User: An arginine on one of the target's strands lies against a tyrosine of my antibody Fv. The target is a beta-propeller fold lactonase family protein from Variovorax sp. 38R. What else forms this interface?

Target: MSTVATNDYPRAVAVDPTGRFAYVANLVSRTVSTYAIDPVTGALSPLAVPTVATENAPHSVTVDPSGRFAYVANRGSNTLSAYAIDSHSGALSPLARPAVATGSSPVAIAPAR

Starting antibody: VH: EVQLVESGGGLVQPGGSLRLSCAASEFTISSYFMSWVRQAPGKGLEWVSVITDFGDILYADSVKGRFTISRDSSKNTLYLQMNSLRAEDTAVYYCARGNSYWDFDYWGQGTLVTVSS VL: DIQMTQPPSPLFASVGDRVTITCRASQSISKYLAWYQQKPGKAPKLLIYKASTLQSGVPSRFSGSGSETEFTLTISSLQPDDFATYYCQQSQSVPFTFGQGTKVEIK

In silico complex, binder last:
Amino acid sequence: MSTVATNDYPRAVAVDPTGRFAYVANLVSRTVSTYAIDPVTGALSPLAVPTVATENAPHSVTVDPSGRFAYVANRGSNTLSAYAIDSHSGALSPLARPAVATGSSPVAIAPAR
Amino acid sequence: EVQLVESGGGLVQPGGSLRLSCAASEFTISSYFMSWVRQAPGKGLEWVSVITDFGDILYADSVKGRFTISRDSSKNTLYLQMNSLRAEDTAVYYCARGNSYWDFDYWGQGTLVTVSS
Amino acid sequence: DIQMTQPPSPLFASVGDRVTITCRASQSISKYLAWYQQKPGKAPKLLIYKASTLQSGVPSRFSGSGSETEFTLTISSLQPDDFATYYCQQSQSVPFTFGQGTKVEIK
Repeated sequence: MSTVATNDYPRAVAVDPTGRFAYVANLVSRTVSTYAIDPVTGALSPLAVPTVATENAPHSVTVDPSGRFAYVANRGSNTLSAYAIDSHSGALSPLARPAVATGSSPVAIAPAR
Repeated sequence: EVQLVESGGGLVQPGGSLRLSCAASEFTISSYFMSWVRQAPGKGLEWVSVITDFGDILYADSVKGRFTISRDSSKNTLYLQMNSLRAEDTAVYYCARGNSYWDFDYWGQGTLVTVSS
Repeated sequence: DIQMTQPPSPLFASVGDRVTITCRASQSISKYLAWYQQKPGKAPKLLIYKASTLQSGVPSRFSGSGSETEFTLTISSLQPDDFATYYCQQSQSVPFTFGQGTKVEIK
């Protein structure tokens, strides 16, 4: 009751700003586990799609202050994975990597590689 | 060329201890995932432990609480401290380099550990 | 634990043969599989990682395929240097497990 299963080798956890969702970076399985947080008990329940893929060795996870985005640092591939957070369900959806237009701005904020 | 040289193997009684060393050259061990993998005589391969380049450590269940992996960056050397040794720990112990794919791209030639009365 | 099963050893073959070695995982490992070659008295050598990516310095006669639970190492034309034991290894989850090995012997 006090613990919930996650994927292989949970390394880091983040909670969204509203306290409704939790996200766990799983170092070995290359996933983020996603949970709803019970507002009274604090208990974690897996979301309908309980995991989302990352790149190698996800080491940390952060939810932005607005609660709209999550970012995972993949120490093994030296990349960031970026996700949109569904405001109702808490589900993570991969963001498209920003295109770095060679004829305009080469700067990208989202991780590549 | 990348080289890994293990040492410290030998004959030890059950319940005893050994410390294995793996000296690396031509690369910096703290920049890679470093593992110990063992092979019992005439048997297959068994992963034992890994230390990642960012310092996280994982062990096989069969050795948890008895073995400790560590490294010394100033000596470019990986270690395996083996305590409470059992007969089933008898094997050639390989030092292996890897990366975030959790595979093993360079191996030493191994050092034999024999646990016997 | 994810169990990795390889066919019974030995596998007898002649120089020039096309040799196929299979490896089956007890559950999906996506493409996170490596192949190693080991000769008697020597350390294993990485041949293939991510199921199909050839390690640098490995001859192109070696190739890998498969995903999820079924994987294959192929040697397109066996050379004298290829008589050895071949291991598969999954890297999807801890513990990182190996198959029991498939020995390729001269016929």

Advisor: All complexes here are modeled, so every binding outcome is a prediction, not a measurement. With each chain numbered sequentially, that arginine is target R30, beside light-chain Y32. Target L27 and V28 offer a hydrophobic patch to heavy-chain F54 and W102 and light-chain F96. Heavy-chain D56 pairs with target R11, and heavy-chain L58 rests on target Y9.

User: What does heavy-chain F54L with light-chain Y32F do?

Advisor: Computed binding goes down. The smaller leucine still reaches target H59 and R75 but loses L27 and A57, while light-chain F32 stays against R30. Heavy-chain D53 gains a salt bridge to target R75 and heavy-chain D56 meets Y9, apparently without compensating.

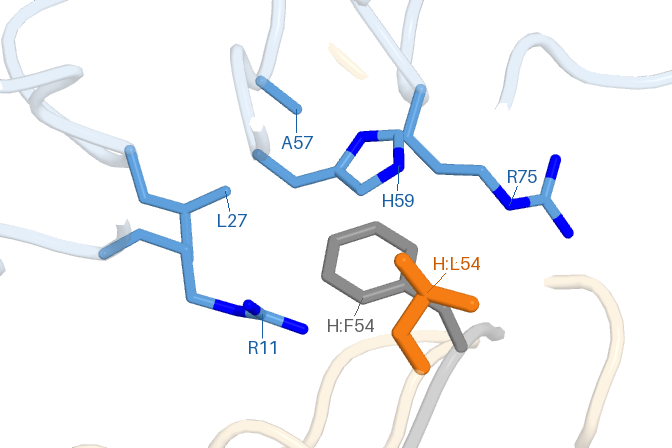
Heavy-chain F54L near target L27, A57, H59 and R75, with the old side chain gray, the new orange and the target blue. Dashes in these pictures mark polar contacts in a single prediction; the description keeps to bonds found in a majority of the models.

User: And heavy-chain F54D/S100T with light-chain S91E?

Advisor: This candidate is predicted to diminish binding. Its pose is uncertain, but aspartate may suit the phenylalanine's partly nonpolar site poorly. The replaced serines also hydrogen-bond to the target: S100 to N56 and G76, and S91, through its backbone, to R30.

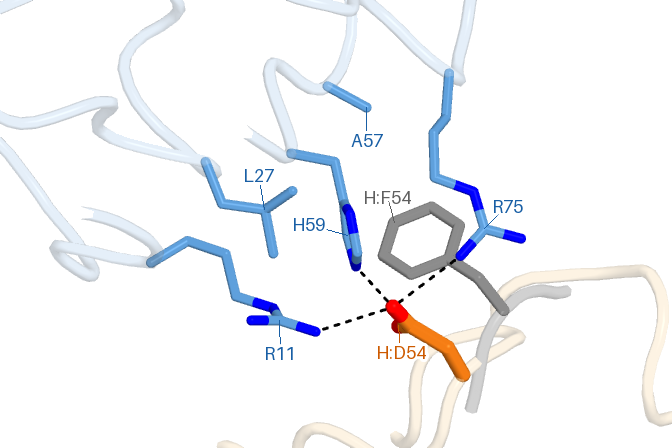
Heavy-chain F54D beside target L27, H59 and R75.

User: What about heavy-chain W102V with light-chain Q92K/F96L?

Advisor: Computed binding goes down sharply, and no reliable pose emerges. W102 covers target L27 and V28, F96 adjoins V28, and Q92 only grazes the target. Shrinking both aromatics plausibly uncovers the hydrophobic patch.

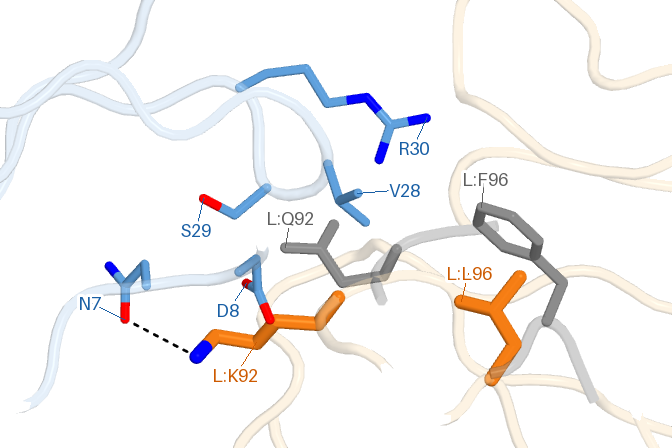
Light-chain Q92K/F96L near target D8, V28 and R30.

User: How does heavy-chain Y101E fare?

Advisor: It is predicted to boost binding. Tyrosine simply leans on target N56, whereas glutamate hydrogen-bonds to it and engages R30 through a salt bridge and a backbone hydrogen bond. Matching the arginine's positive charge probably explains the gain. This becomes the parent sequence.

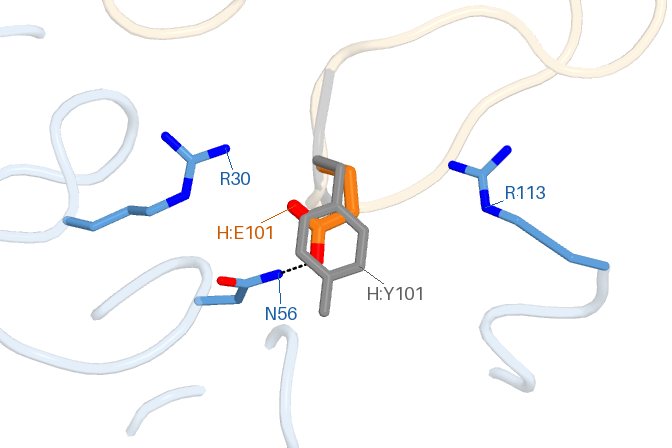
Heavy-chain Y101E with target R30 and N56, the old binder overlaid on the new pose.

User: What if the mutation is heavy-chain L58W?

Advisor: Computed binding goes far down. Leucine sits against target Y9, and tryptophan may be too bulky there, although the model cannot place this candidate confidently.

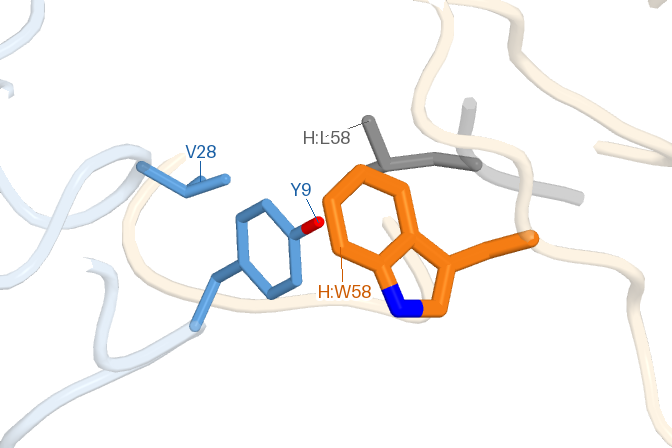
Heavy-chain L58W beside target Y9 and V28.

User: And heavy-chain L58F?

Advisor: It too is predicted to diminish binding greatly, with no dependable pose. Even this smaller ring fares badly, suggesting that the space beside target Y9 prefers leucine's branched shape.

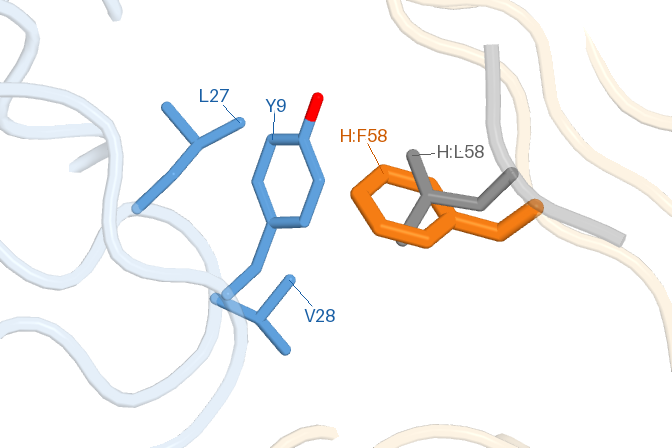
Heavy-chain L58F near target Y9, L27 and V28.

User: What comes of heavy-chain D56L/N99F/W102S?

Advisor: Computed binding goes down steeply. The mutations remove the acid paired with target R11, an asparagine hydrogen-bonded to R113, and the ring over L27 and V28. The new contacts are unresolved, and any of these losses could matter.

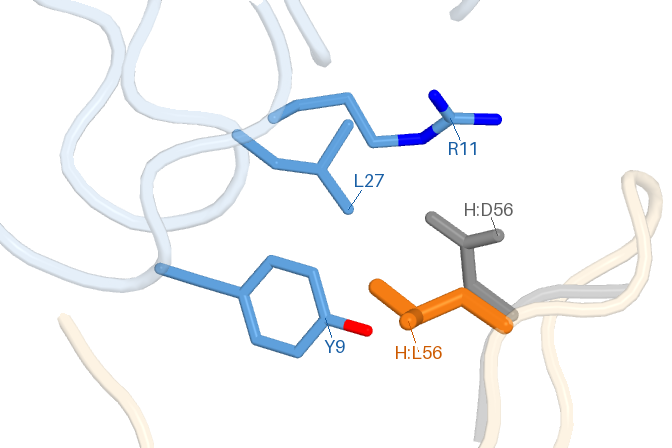
Heavy-chain D56L near target Y9, R11 and L27, overlaid on the parent's pose.

User: How about heavy-chain L58E with light-chain Y32E?

Advisor: The pair is predicted to diminish binding severely, leaving the pose uncertain. Glutamates replace the side chains lying against target Y9 and R30. An acid near R30 sounds complementary, but charge may not substitute for the lost packing.

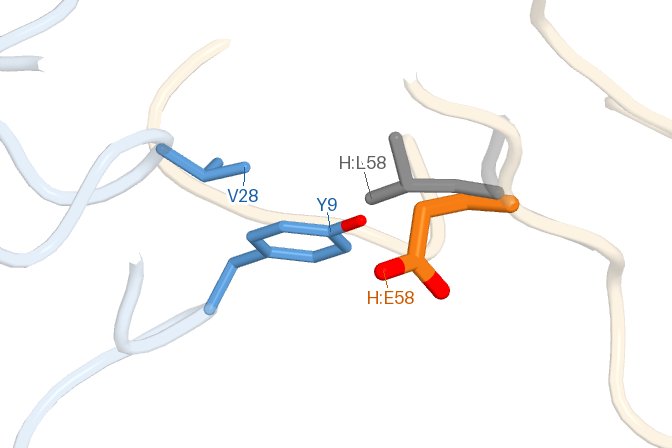
Heavy-chain L58E near target Y9 and V28, overlaid on the parent's pose.

User: What does heavy-chain Y32R change?

Advisor: Computed binding goes down. Neither side chain steadily touches the target, so the effect looks indirect. Heavy-chain S100 loses its hold on target N56 and G76, although heavy-chain F33 newly meets target A57 and heavy-chain D56 reaches Y9 and L27.

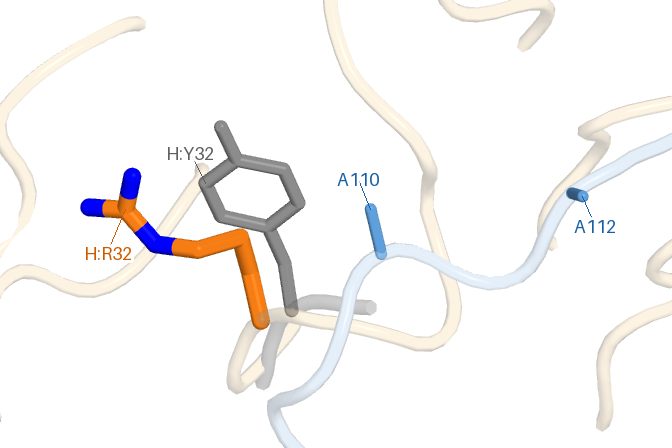
Heavy-chain Y32R with target A110 and A112.

User: And heavy-chain F54L/D56F/L58H?

Advisor: This combination is predicted to diminish binding strongly. It shrinks the side chain against target L27, H59 and R75, removes R11's charge partner, and replaces the leucine at Y9. Without a trustworthy pose, the cause stays open.

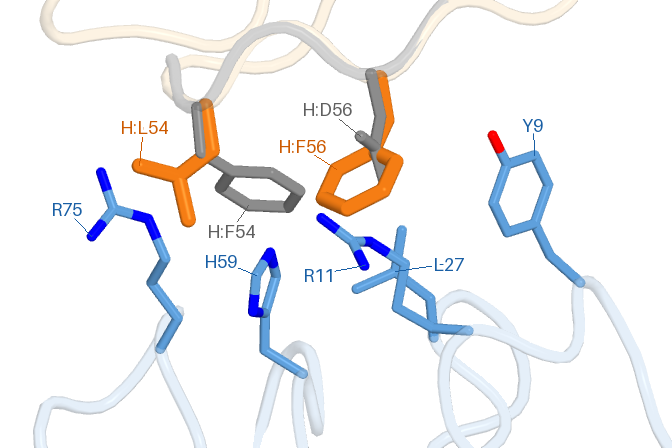
Heavy-chain F54L/D56F near target R11, L27 and H59, overlaid on the parent's pose.

User: What happens with heavy-chain R97F/E101Y?

Advisor: Computed binding goes down a long way, with no clear pose. Restoring tyrosine gives up the salt bridge to target R30. Heavy-chain R97 has no stable target contact, but might support the antibody loop.

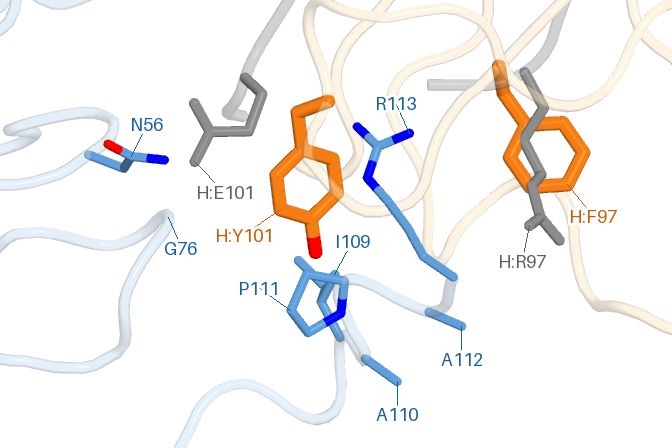
Heavy-chain R97F/E101Y near target N56, G76 and R113, overlaid on the parent's pose.

User: What about heavy-chain D56F alone?

Advisor: That mutation is predicted to diminish binding. Phenylalanine contacts target Y9 and L27 but forfeits the R11 salt bridge. Light-chain S93 and V94 also lose hydrogen bonds to target D8, while light-chain Q92 meets S29. The added nonpolar contact seems a poor trade for the charge pair.

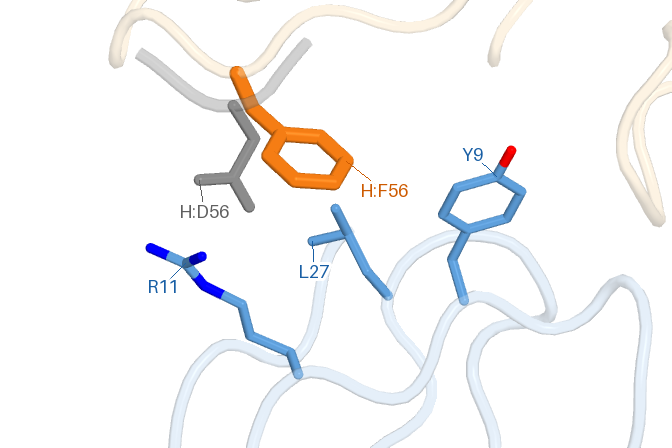
Heavy-chain D56F among target Y9, R11 and L27.

User: How does heavy-chain S31M/D53M/D56L do?

Advisor: Computed binding goes down heavily, and the complex is poorly defined. S31 has no lasting target contact and D53 only brushes target R75, so losing the acid at R11 is a likely contributor, though not isolated here.

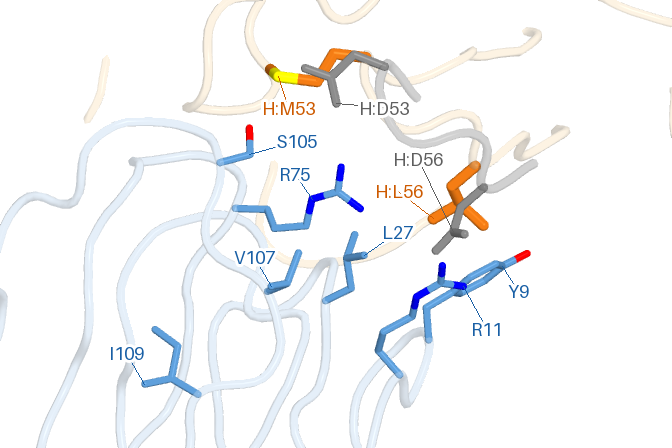
Heavy-chain D53M/D56L near target R11, L27 and R75.

User: And heavy-chain D53E/S100H?

Advisor: Together they are predicted to diminish binding markedly. Histidine may crowd the spot where serine fits against target N56 and G76, or the longer acid may fit badly near R75. No convincing pose distinguishes these possibilities.

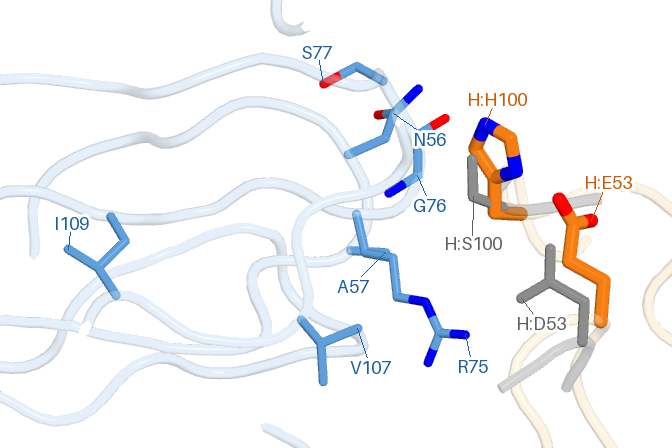
Heavy-chain D53E/S100H near target N56, R75 and G76.

User: What does light-chain S93G/V94M do?

Advisor: Computed binding goes up. The old hydrogen bonds to target D8 give way to a backbone-to-backbone bond between M94 and target N7, and methionine lies against N7 and Y9 rather than V28. G93 makes only faint contact. In the light-chain framework, D1 gains a backbone hydrogen bond with target V4, and I2 meets target T6. Glycine's flexibility may allow this rearrangement, but neither mutation is tested alone. Both join the parent sequence.

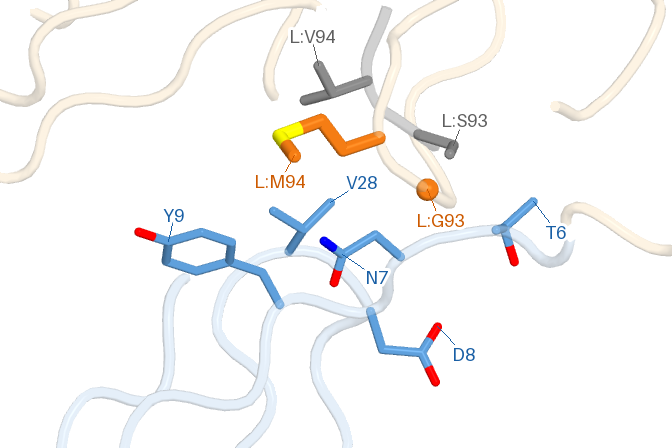
Light-chain S93G/V94M beside target T6, N7, D8 and Y9.

User: What about heavy-chain F54W/D56E with light-chain S30K?

Advisor: This candidate is predicted to boost binding. Tryptophan keeps phenylalanine's contacts with target L27, A57, H59 and R75, using a broader ring. Glutamate preserves the R11 salt bridge and, probably through its extra length, hydrogen-bonds to Y9 and touches L27. Light-chain K30 just skims target S29 and T31, where serine has no steady contact. Credit cannot be divided, and all three enter the parent sequence.

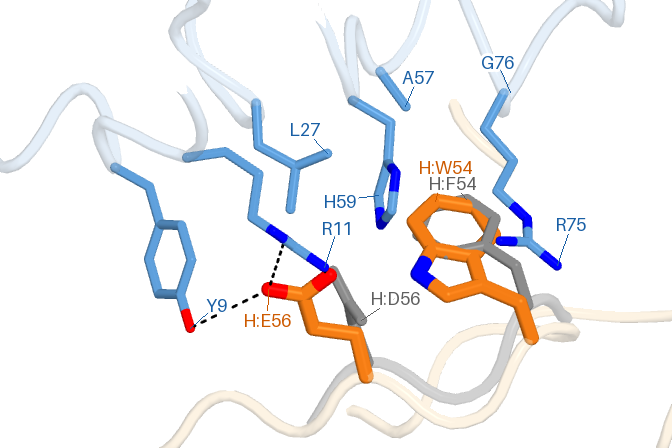
Heavy-chain F54W/D56E with target Y9, R11, L27, H59 and R75.

User: And heavy-chain E101Y/D103S with light-chain M94L?

Advisor: Computed binding goes down. Tyrosine keeps the backbone bond to target R30 but loses the salt bridge and the N56 hydrogen bond, the likeliest cost. Leucine retains methionine's contacts and adds target V28, while heavy-chain position 103 has no steady contact either way. New hydrogen bonds from heavy-chain W102 to target V28 and light-chain S91 to R30 apparently fall short.

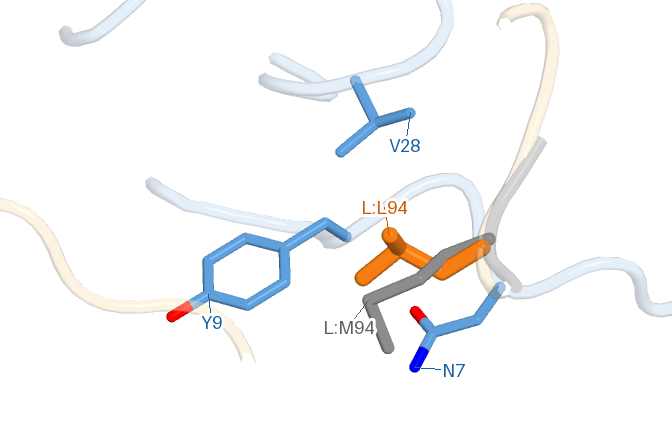
Light-chain M94L beside target N7, Y9 and V28.

User: Which design comes out best, and what does this target want?

Advisor: The best carries heavy-chain F54W/D56E/Y101E and light-chain S30K/S93G/V94M. Its computed binding is far above the start's, with moderate confidence in the modeled interface.

Final antibody: VH: EVQLVESGGGLVQPGGSLRLSCAASEFTISSYFMSWVRQAPGKGLEWVSVITDWGEILYADSVKGRFTISRDSSKNTLYLQMNSLRAEDTAVYYCARGNSEWDFDYWGQGTLVTVSS VL: DIQMTQPPSPLFASVGDRVTITCRASQSIKKYLAWYQQKPGKAPKLLIYKASTLQSGVPSRFSGSGSETEFTLTISSLQPDDFATYYCQQSQGMPFTFGQGTKVEIK

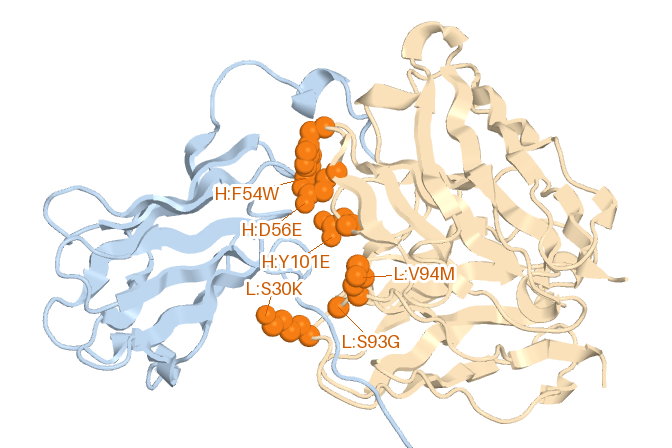
The final complex, with the target pale blue, the antibody pale orange and the mutated side chains as orange spheres.

The predictions favor acids facing the target's arginines: glutamate at heavy-chain 101 for R30, the one gain traced to a single mutation, and an acid at heavy-chain 56 for R11. They also favor aromatics around target L27 and V28, at heavy-chain 54 and 102 and light-chain 96, though that evidence comes from combined mutations. Leucine at heavy-chain 58 suits target Y9, a small serine at heavy-chain 100 fits N56 and G76, and light-chain G93 with M94 suits the loop around target N7.

They argue against aromatic rings at heavy-chain 58, trading either acid for an uncharged side chain, and shrinking the central aromatics. Even a position without steady target contact, such as heavy-chain 32, can cost predicted binding when changed.